Student: The surface this minibinder covers is a helix and the neighbouring strands of a bacterial thioredoxin-coupled arsenate reductase of the LMWP family.

Target: MNQNKKQQTIVFVCTENACRSQMAEAFAKILKNSGIEVYSAGSKPTGKINQQTILSMKALNYDMGKHSSSGMDALPEITFDWLVTMGCGEQCPSIQAKYRVVWNIPDPKNMDPADFDWVRDLIQENVTHLIKAIQNNSTDT

Starting binder: NREVRRLMFEVSRLYHEAMEKYGAEKQQDKLQEIEREFKEALESGSLEILRKFVEDFREYVNQ

Predicted complex (target, then binder):
């Protein structure tokens, strides 16, 4: 029985759920252990992942094919352990969370590919630190 | 701007160090205040203001 393993939940939110929160979700899925569940959403979703997001992540051998752009209403109605927002305002009051984190990451939507990749790398840095911090807390039990 | 980009990566590292040192639970309000100040520094368009913010944040983390 696996009842002793604490499940941690993270949701990444940006405006469109097409660039920043999609890349954050992808990196978190790459780095997480089985004790972490990862979600993403948009405050004003387009319903489509940005093509440069797909290309930029494919260059790192990650297939965005299972990801989708969706709104906050598609999220489970739970209290998340971590809410991370990027460019959609500092608060998402409809999402309940223990810890609220704001990352000041520029919107890469209209950037050329090199600058888009720089934003991707900045997101990877932030997600790497967050996942490490969460997994360190998990080991305290 | 290359220096702005370098400073943004440094802020990411400092944020992680603060979370580890002070704990997210105990310092949630302080970390949110720091992110608000960071946003203001970025929006100022001034590299000098951004450098000052990063220096102050570095000192907070290292105290």

How do they meet?

Tutor: The binder's first helix lies mainly along the target helix bearing Trp118, Asn126 and His129. Its second meets target Trp82 and the stretch from Tyr99 to Asn104. The binder has 63 residues, so higher numbers always belong to the target. Every structure and binding effect here is computed, not measured.

Student: If Ser12Ala/Met19Ile were built, would it beat the starting design?

Tutor: Probably not; they are predicted to be even. Ala12 gives up serine's hydrogen bond to target Asn126, while Ile19 rests against Trp82 as methionine does. Binder Glu20 gains a hydrogen bond to Asn136, perhaps compensating. The start remains our working design.

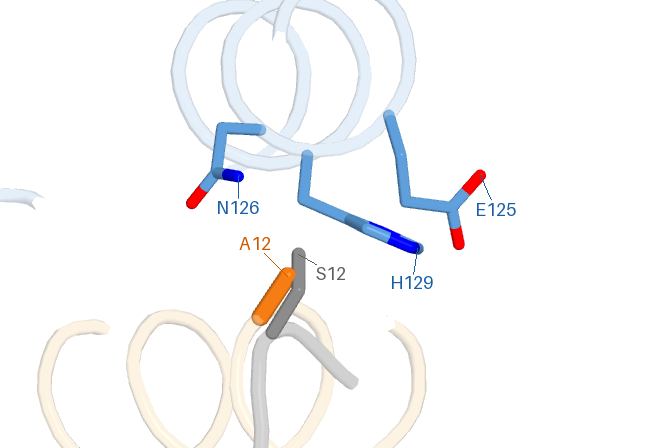
Ser12Ala is shown near target Glu125, Asn126 and His129, with the old side chain gray, the new orange and target residues blue. Throughout, dashed lines are the polar contacts of just the one model drawn; only those that persist from model to model count as bonds in the text.

Student: Would Arg5Asp/Ala24Ile bind any differently?

Tutor: Yes, far more weakly in the prediction, with no reliable placement. Arg5 normally forms a salt bridge with target Asp115 and lies against Trp118, so aspartate would put like charges together. Ile24 might also crowd Trp82, which alanine already touches.

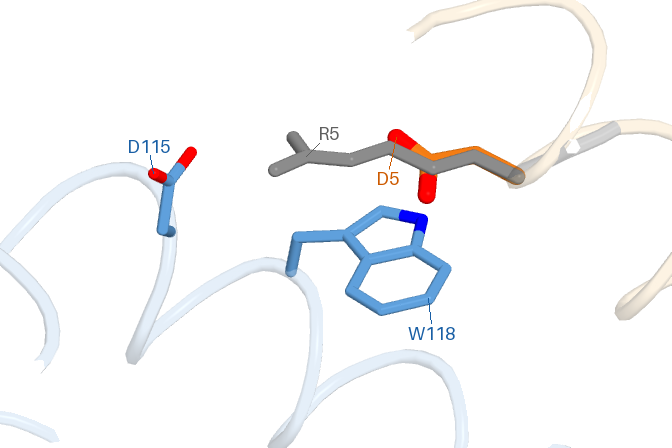
Arg5Asp is overlaid on the earlier pose, beside target Asp115 and Trp118.

Student: If the binder carried Met19Ile/Gln27Val/Gln28Glu, would binding strengthen?

Tutor: No, predicted binding stays about the same. Ile19 still meets target Trp82, and position 27 makes no lasting contact either way. Glu28, similar in shape to glutamine, keeps both the Tyr99 packing and the hydrogen bond to Arg100's backbone.

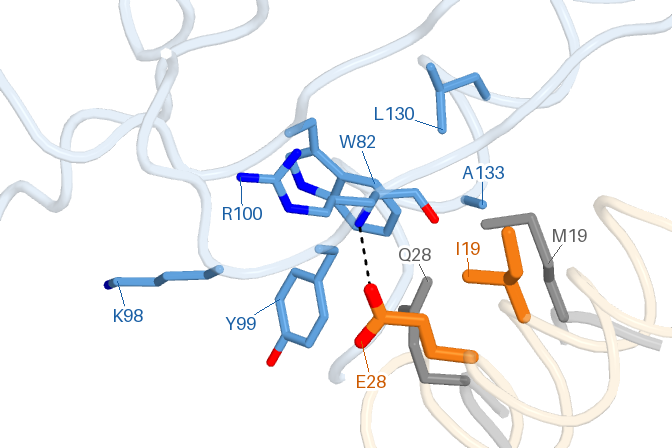
Gln28Glu and Met19Ile appear with target Trp82, Tyr99 and Arg100.

Student: Can I order Ser12Ala/Met19Ile/Glu35Met without worrying about losing binding?

Tutor: No, binding is expected to drop sharply, and no dependable pose emerges. The first two changes are neutral together, which implicates Glu35Met here. Glu35 hydrogen-bonds to target Asn104 through both backbone and side chain, and methionine cannot replace the side-chain bond.

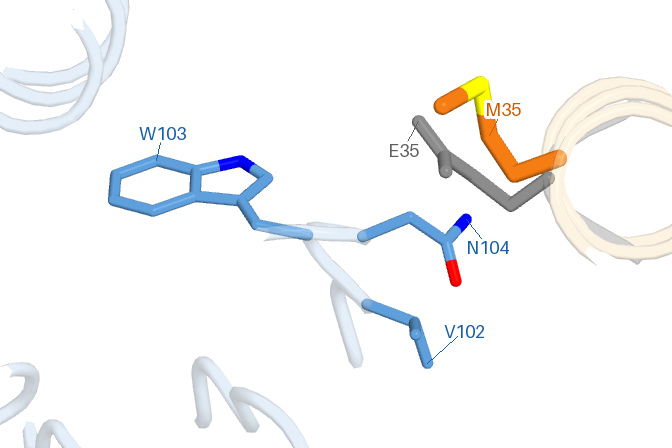
Glu35Met is overlaid on the earlier pose, near target Val102, Trp103 and Asn104.

Student: Summarise what Arg5Trp/Met19Tyr does to binding.

Tutor: Greatly reduced predicted binding, with the binder's position uncertain. Tryptophan cannot keep the salt bridge to target Asp115, and tyrosine may be too bulky for methionine's place against Trp82. Either could be responsible.

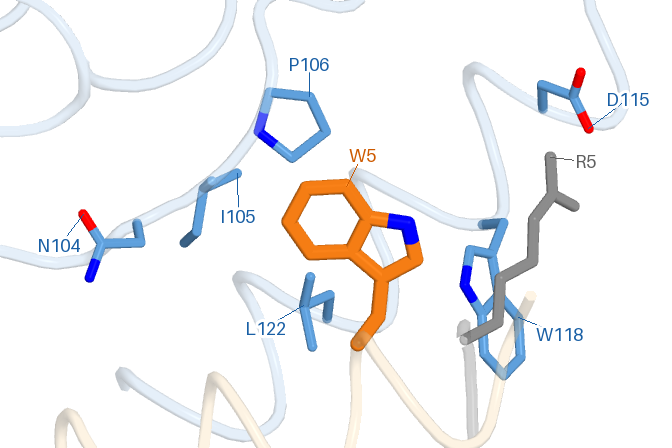
Arg5Trp is shown with target Pro106, Asp115 and Trp118.

Student: Would Ser12Ala/Arg13Lys/Met19Ile, once built, beat the working design?

Tutor: Most likely, yes; it is predicted to bind better and becomes the working design. Lys13 settles against target His129, which arginine only grazes. Ala12 packs against Asn126 instead of hydrogen-bonding, and Ile19 keeps Trp82. Only Arg13Lys separates this from the first variant, so lysine makes the difference here, perhaps because its slimmer tip fits beside the histidine ring.

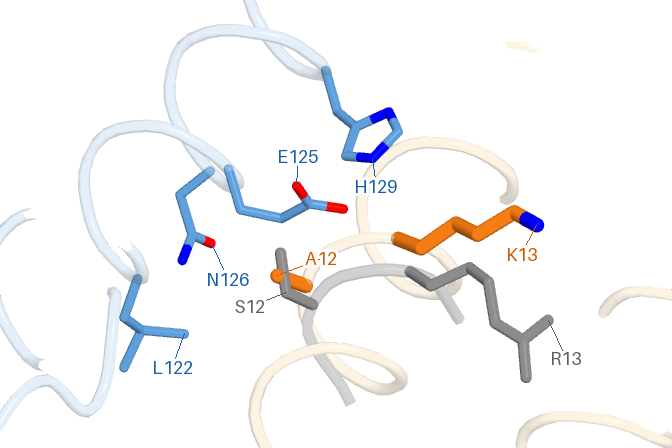
Ser12Ala and Arg13Lys appear with target Leu122, Glu125, Asn126 and His129.

Student: Would Gln28Glu/Glu35Met alter binding?

Tutor: Yes, computed binding is far weaker, without a trustworthy pose. Gln28 only brushes target Lys98, Tyr99 and Arg100 in the working design, so the likelier cause is again the loss of Glu35's side-chain bond to Asn104.

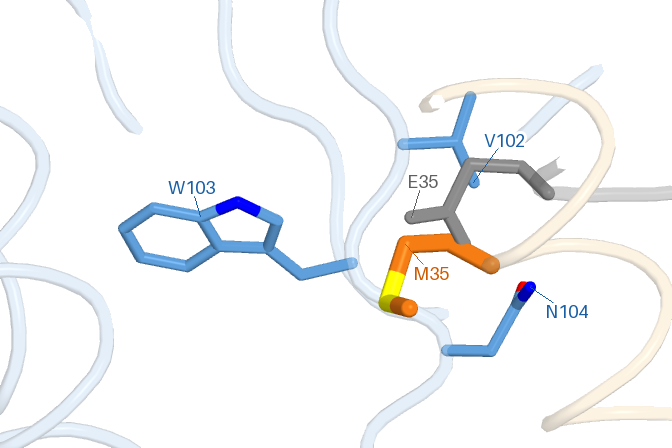
Glu35Met is shown beside target Val102, Trp103 and Asn104.

Student: With Arg6Asp/Ala24Pro/Gln28Glu, would binding get stronger?

Tutor: Yes, it is predicted to, and all three changes carry forward. The contacts explain little. Position 6 stays off the target, Glu28 has no stable contact, and Pro24 touches target Trp82 and Tyr99 as alanine does, though binder Glu35 adds packing against Asn104. Proline might steady the start of the second helix, but nothing isolates its effect.

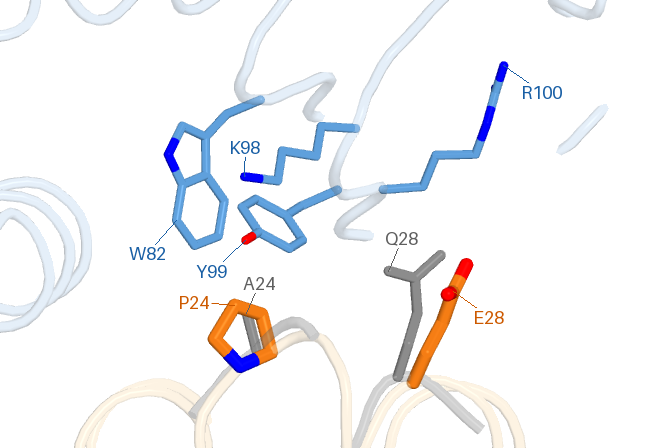
Ala24Pro and Gln28Glu appear with target Trp82, Lys98, Tyr99 and Arg100.

Student: Can I order Tyr15Thr/Gln32Ala without risking binding?

Tutor: No, modelled binding drops, and the binder sits differently. Tyr15's ring lies against target Val101 and Trp103, whereas threonine touches Trp103 and hydrogen-bonds to Asn104. That bond may not repay the lost ring. Position 32 goes from no regular contact to skimming Val102.

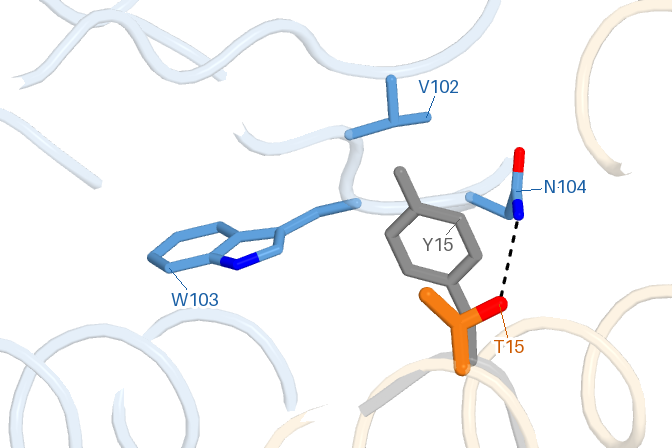
Tyr15Thr is shown near target Val102, Trp103 and Asn104, with the old binder laid onto the new pose.

Student: Sum up the effect of Lys13Leu/Glu35Val/Leu42His.

Tutor: Much weaker predicted binding, with no clear bound arrangement. The variant replaces the lysine lying against target His129 and the glutamate bonded to Asn104, and valine also suits helices poorly. Leu42 hardly reaches Asn104, but the blame cannot be apportioned.

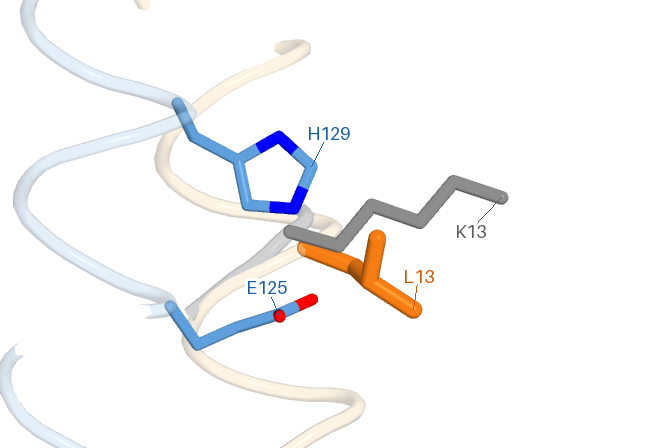
Lys13Leu is overlaid on the earlier pose, beside target Glu125 and His129.

Student: Assuming Phe9Tyr/Tyr15Arg/Glu35Asp were made, would it beat the working design?

Tutor: Probably not; it falls far short in the prediction and cannot be placed reliably. Phe9 nestles among target Trp118, Asp121, Leu122 and Glu125, where an added hydroxyl may not fit. Arg15 brings charge to the nonpolar Val101 and Trp103, and aspartate may be too short to reach Asn104.

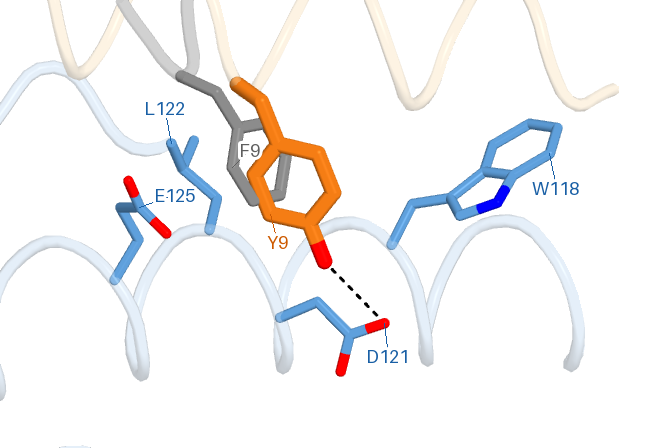
Phe9Tyr is shown among target Trp118, Asp121, Leu122 and Glu125.

Student: Would Ile19Phe/Glu20His make any difference to binding?

Tutor: Yes, it is computed to be far weaker, and the pose is uncertain. Like tyrosine earlier, phenylalanine may crowd target Trp82 where isoleucine fits. Histidine may also disrupt Glu20's packing against Ala133 and its hydrogen bond to Asn136.

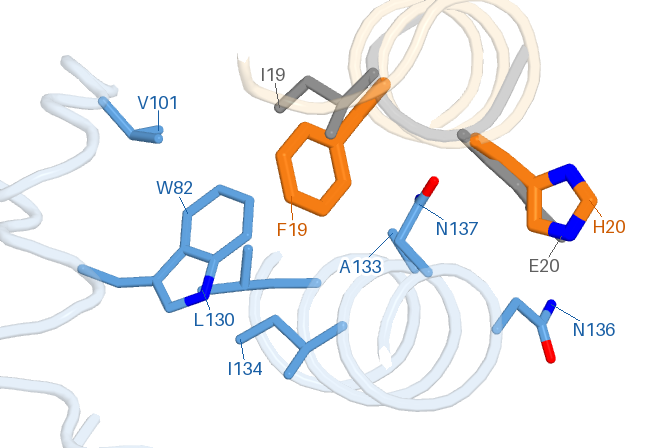
Ile19Phe and Glu20His are overlaid on the earlier pose, near target Trp82, Ala133 and Asn136.

Student: If the binder carried Glu35Met/Phe38Glu, would it bind more strongly?

Tutor: Yes, predicted binding improves, making this the working design. Met35 keeps the backbone hydrogen bond to target Asn104, while Glu38 replaces phenylalanine's packing with a hydrogen bond to that same asparagine. Glu38, one helical turn along, seems to take over Glu35's role. That would explain why the earlier Met35 variants fare badly, although their backgrounds also differ.

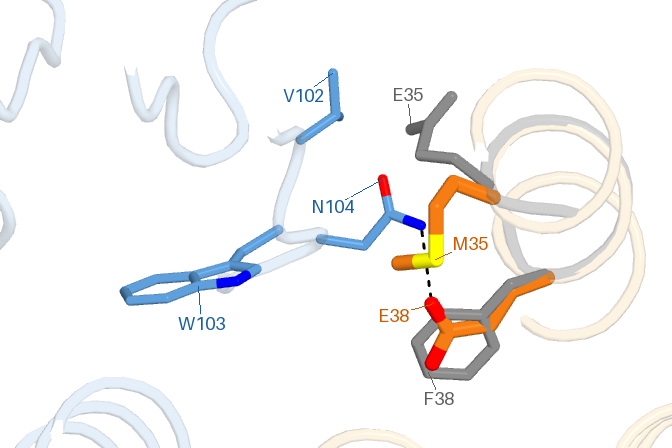
Glu35Met and Phe38Glu appear with target Val102, Trp103 and Asn104.

Student: Could I order Arg2Lys/Lys13Arg/Tyr15Phe without fear of losing binding?

Tutor: Yes, binding is expected to hold steady, though the changes are not kept. Position 2 stays away from the interface. Phe15 retains target Val101 but loses Trp103 and tyrosine's hydrogen bond to Val102's backbone. Arg13 only brushes His129, and Ala12 loses its Asn126 packing. The contacts do not explain why this costs so little, but lysine is evidently not essential.

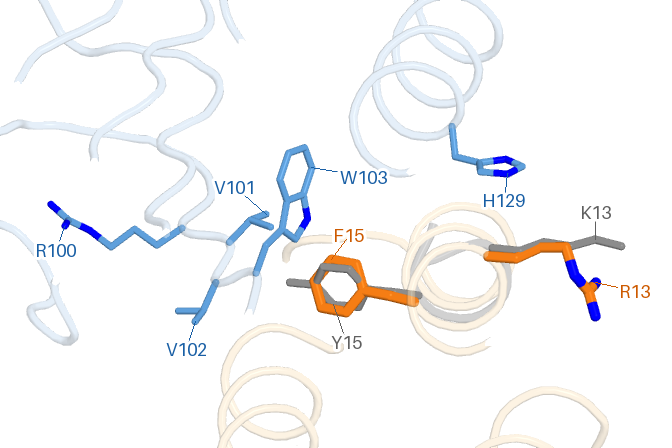
Tyr15Phe and Lys13Arg appear with target Val101, Val102, Trp103 and His129.

Student: In brief, what is the consequence of Phe9Met/His16Asn/Glu20Gln?

Tutor: Sharply reduced binding in the model. Met9 keeps target Asp121 and Leu122 but loses Trp118 and Glu125. His16 hydrogen-bonds to Trp103 and fits among Asn126, His129 and Leu130, whereas asparagine retains only His129. Gln20 touches Ala133 but lacks the Asn136 bond. Each loss plausibly contributes.

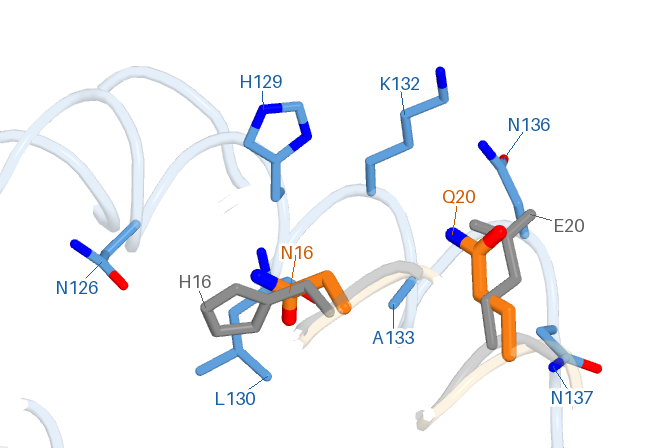
His16Asn and Glu20Gln appear with target Asn126, His129, Leu130, Ala133 and Asn136.

Student: If Tyr15Ile/His16Thr/Pro24Trp were built, would it outdo the working design?

Tutor: Probably not; it is predicted to fall short. Ile15 merely grazes target Trp103 and Asn126, Thr16 keeps only His129, and Glu20 loses its Asn136 bond. Trp24 extends proline's contacts to Arg100 and Val101, and binder Gln32 bonds to Arg100's backbone, but these gains apparently cannot replace the rings at 15 and 16.

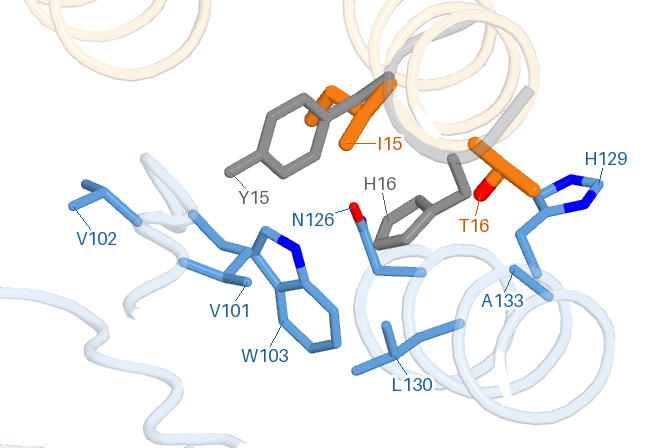
His16Thr and Tyr15Ile appear with target Val101, Trp103, Asn126 and His129.

Student: Would Gln27Val/Glu28Gln bind any differently?

Tutor: Yes, more strongly by prediction, and both changes are kept. Glu28 only skims the target, while Gln28 lies against Tyr99 and hydrogen-bonds to Arg100's backbone. Position 27 still has no lasting contact. Binder Met8 gains Pro106 as Tyr15 loses Trp103. Glutamate makes the same contacts as Gln28 in an earlier variant, so the benefit may depend on context.

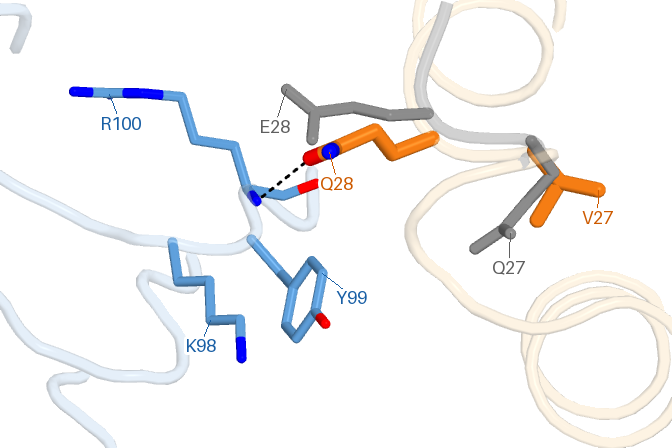
Glu28Gln and Gln27Val appear with target Lys98, Tyr99 and Arg100.

Student: Which design is best overall?

Tutor: That one. It carries Arg6Asp/Ser12Ala/Arg13Lys/Met19Ile/Ala24Pro/Gln27Val/Glu35Met/Phe38Glu and is predicted to bind far better than the start, with a confidently modelled interface.

Final binder: NREVRDLMFEVAKLYHEAIEKYGPEKVQDKLQEIMREEKEALESGSLEILRKFVEDFREYVNQ

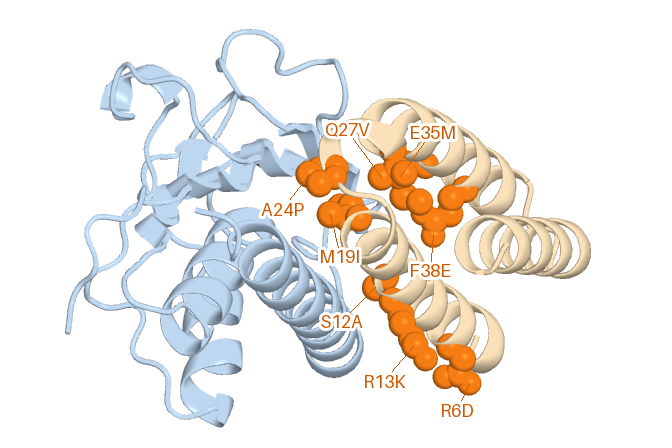
The final complex shows the target pale blue, the binder pale orange and side chains differing from the start as orange spheres.

Student: So what does this target want from a binder?

Tutor: On the binder's first helix, the predictions favor a positive Arg5 opposite target Asp115, with nonpolar Met8 and Phe9 over Trp118 and Leu122. They favor a small Ala12 with Lys13 beside Asn126 and His129, an aromatic ring at 15 against Val101, and His16 bonded to Trp103. An aliphatic residue at 19 suits Trp82, and Glu20 suits Asn136.

On the second helix, they favor Pro24 and Gln28 near target Tyr99, and especially a glutamate, at 35 or 38, that can hydrogen-bond to Asn104. Most of these preferences are inferred from combined changes. With that caution, the predictions argue against removing the positive charge at 5, putting aromatic bulk at 19, stripping the rings from 9, 15 or 16, or leaving target Asn104 without a side-chain partner.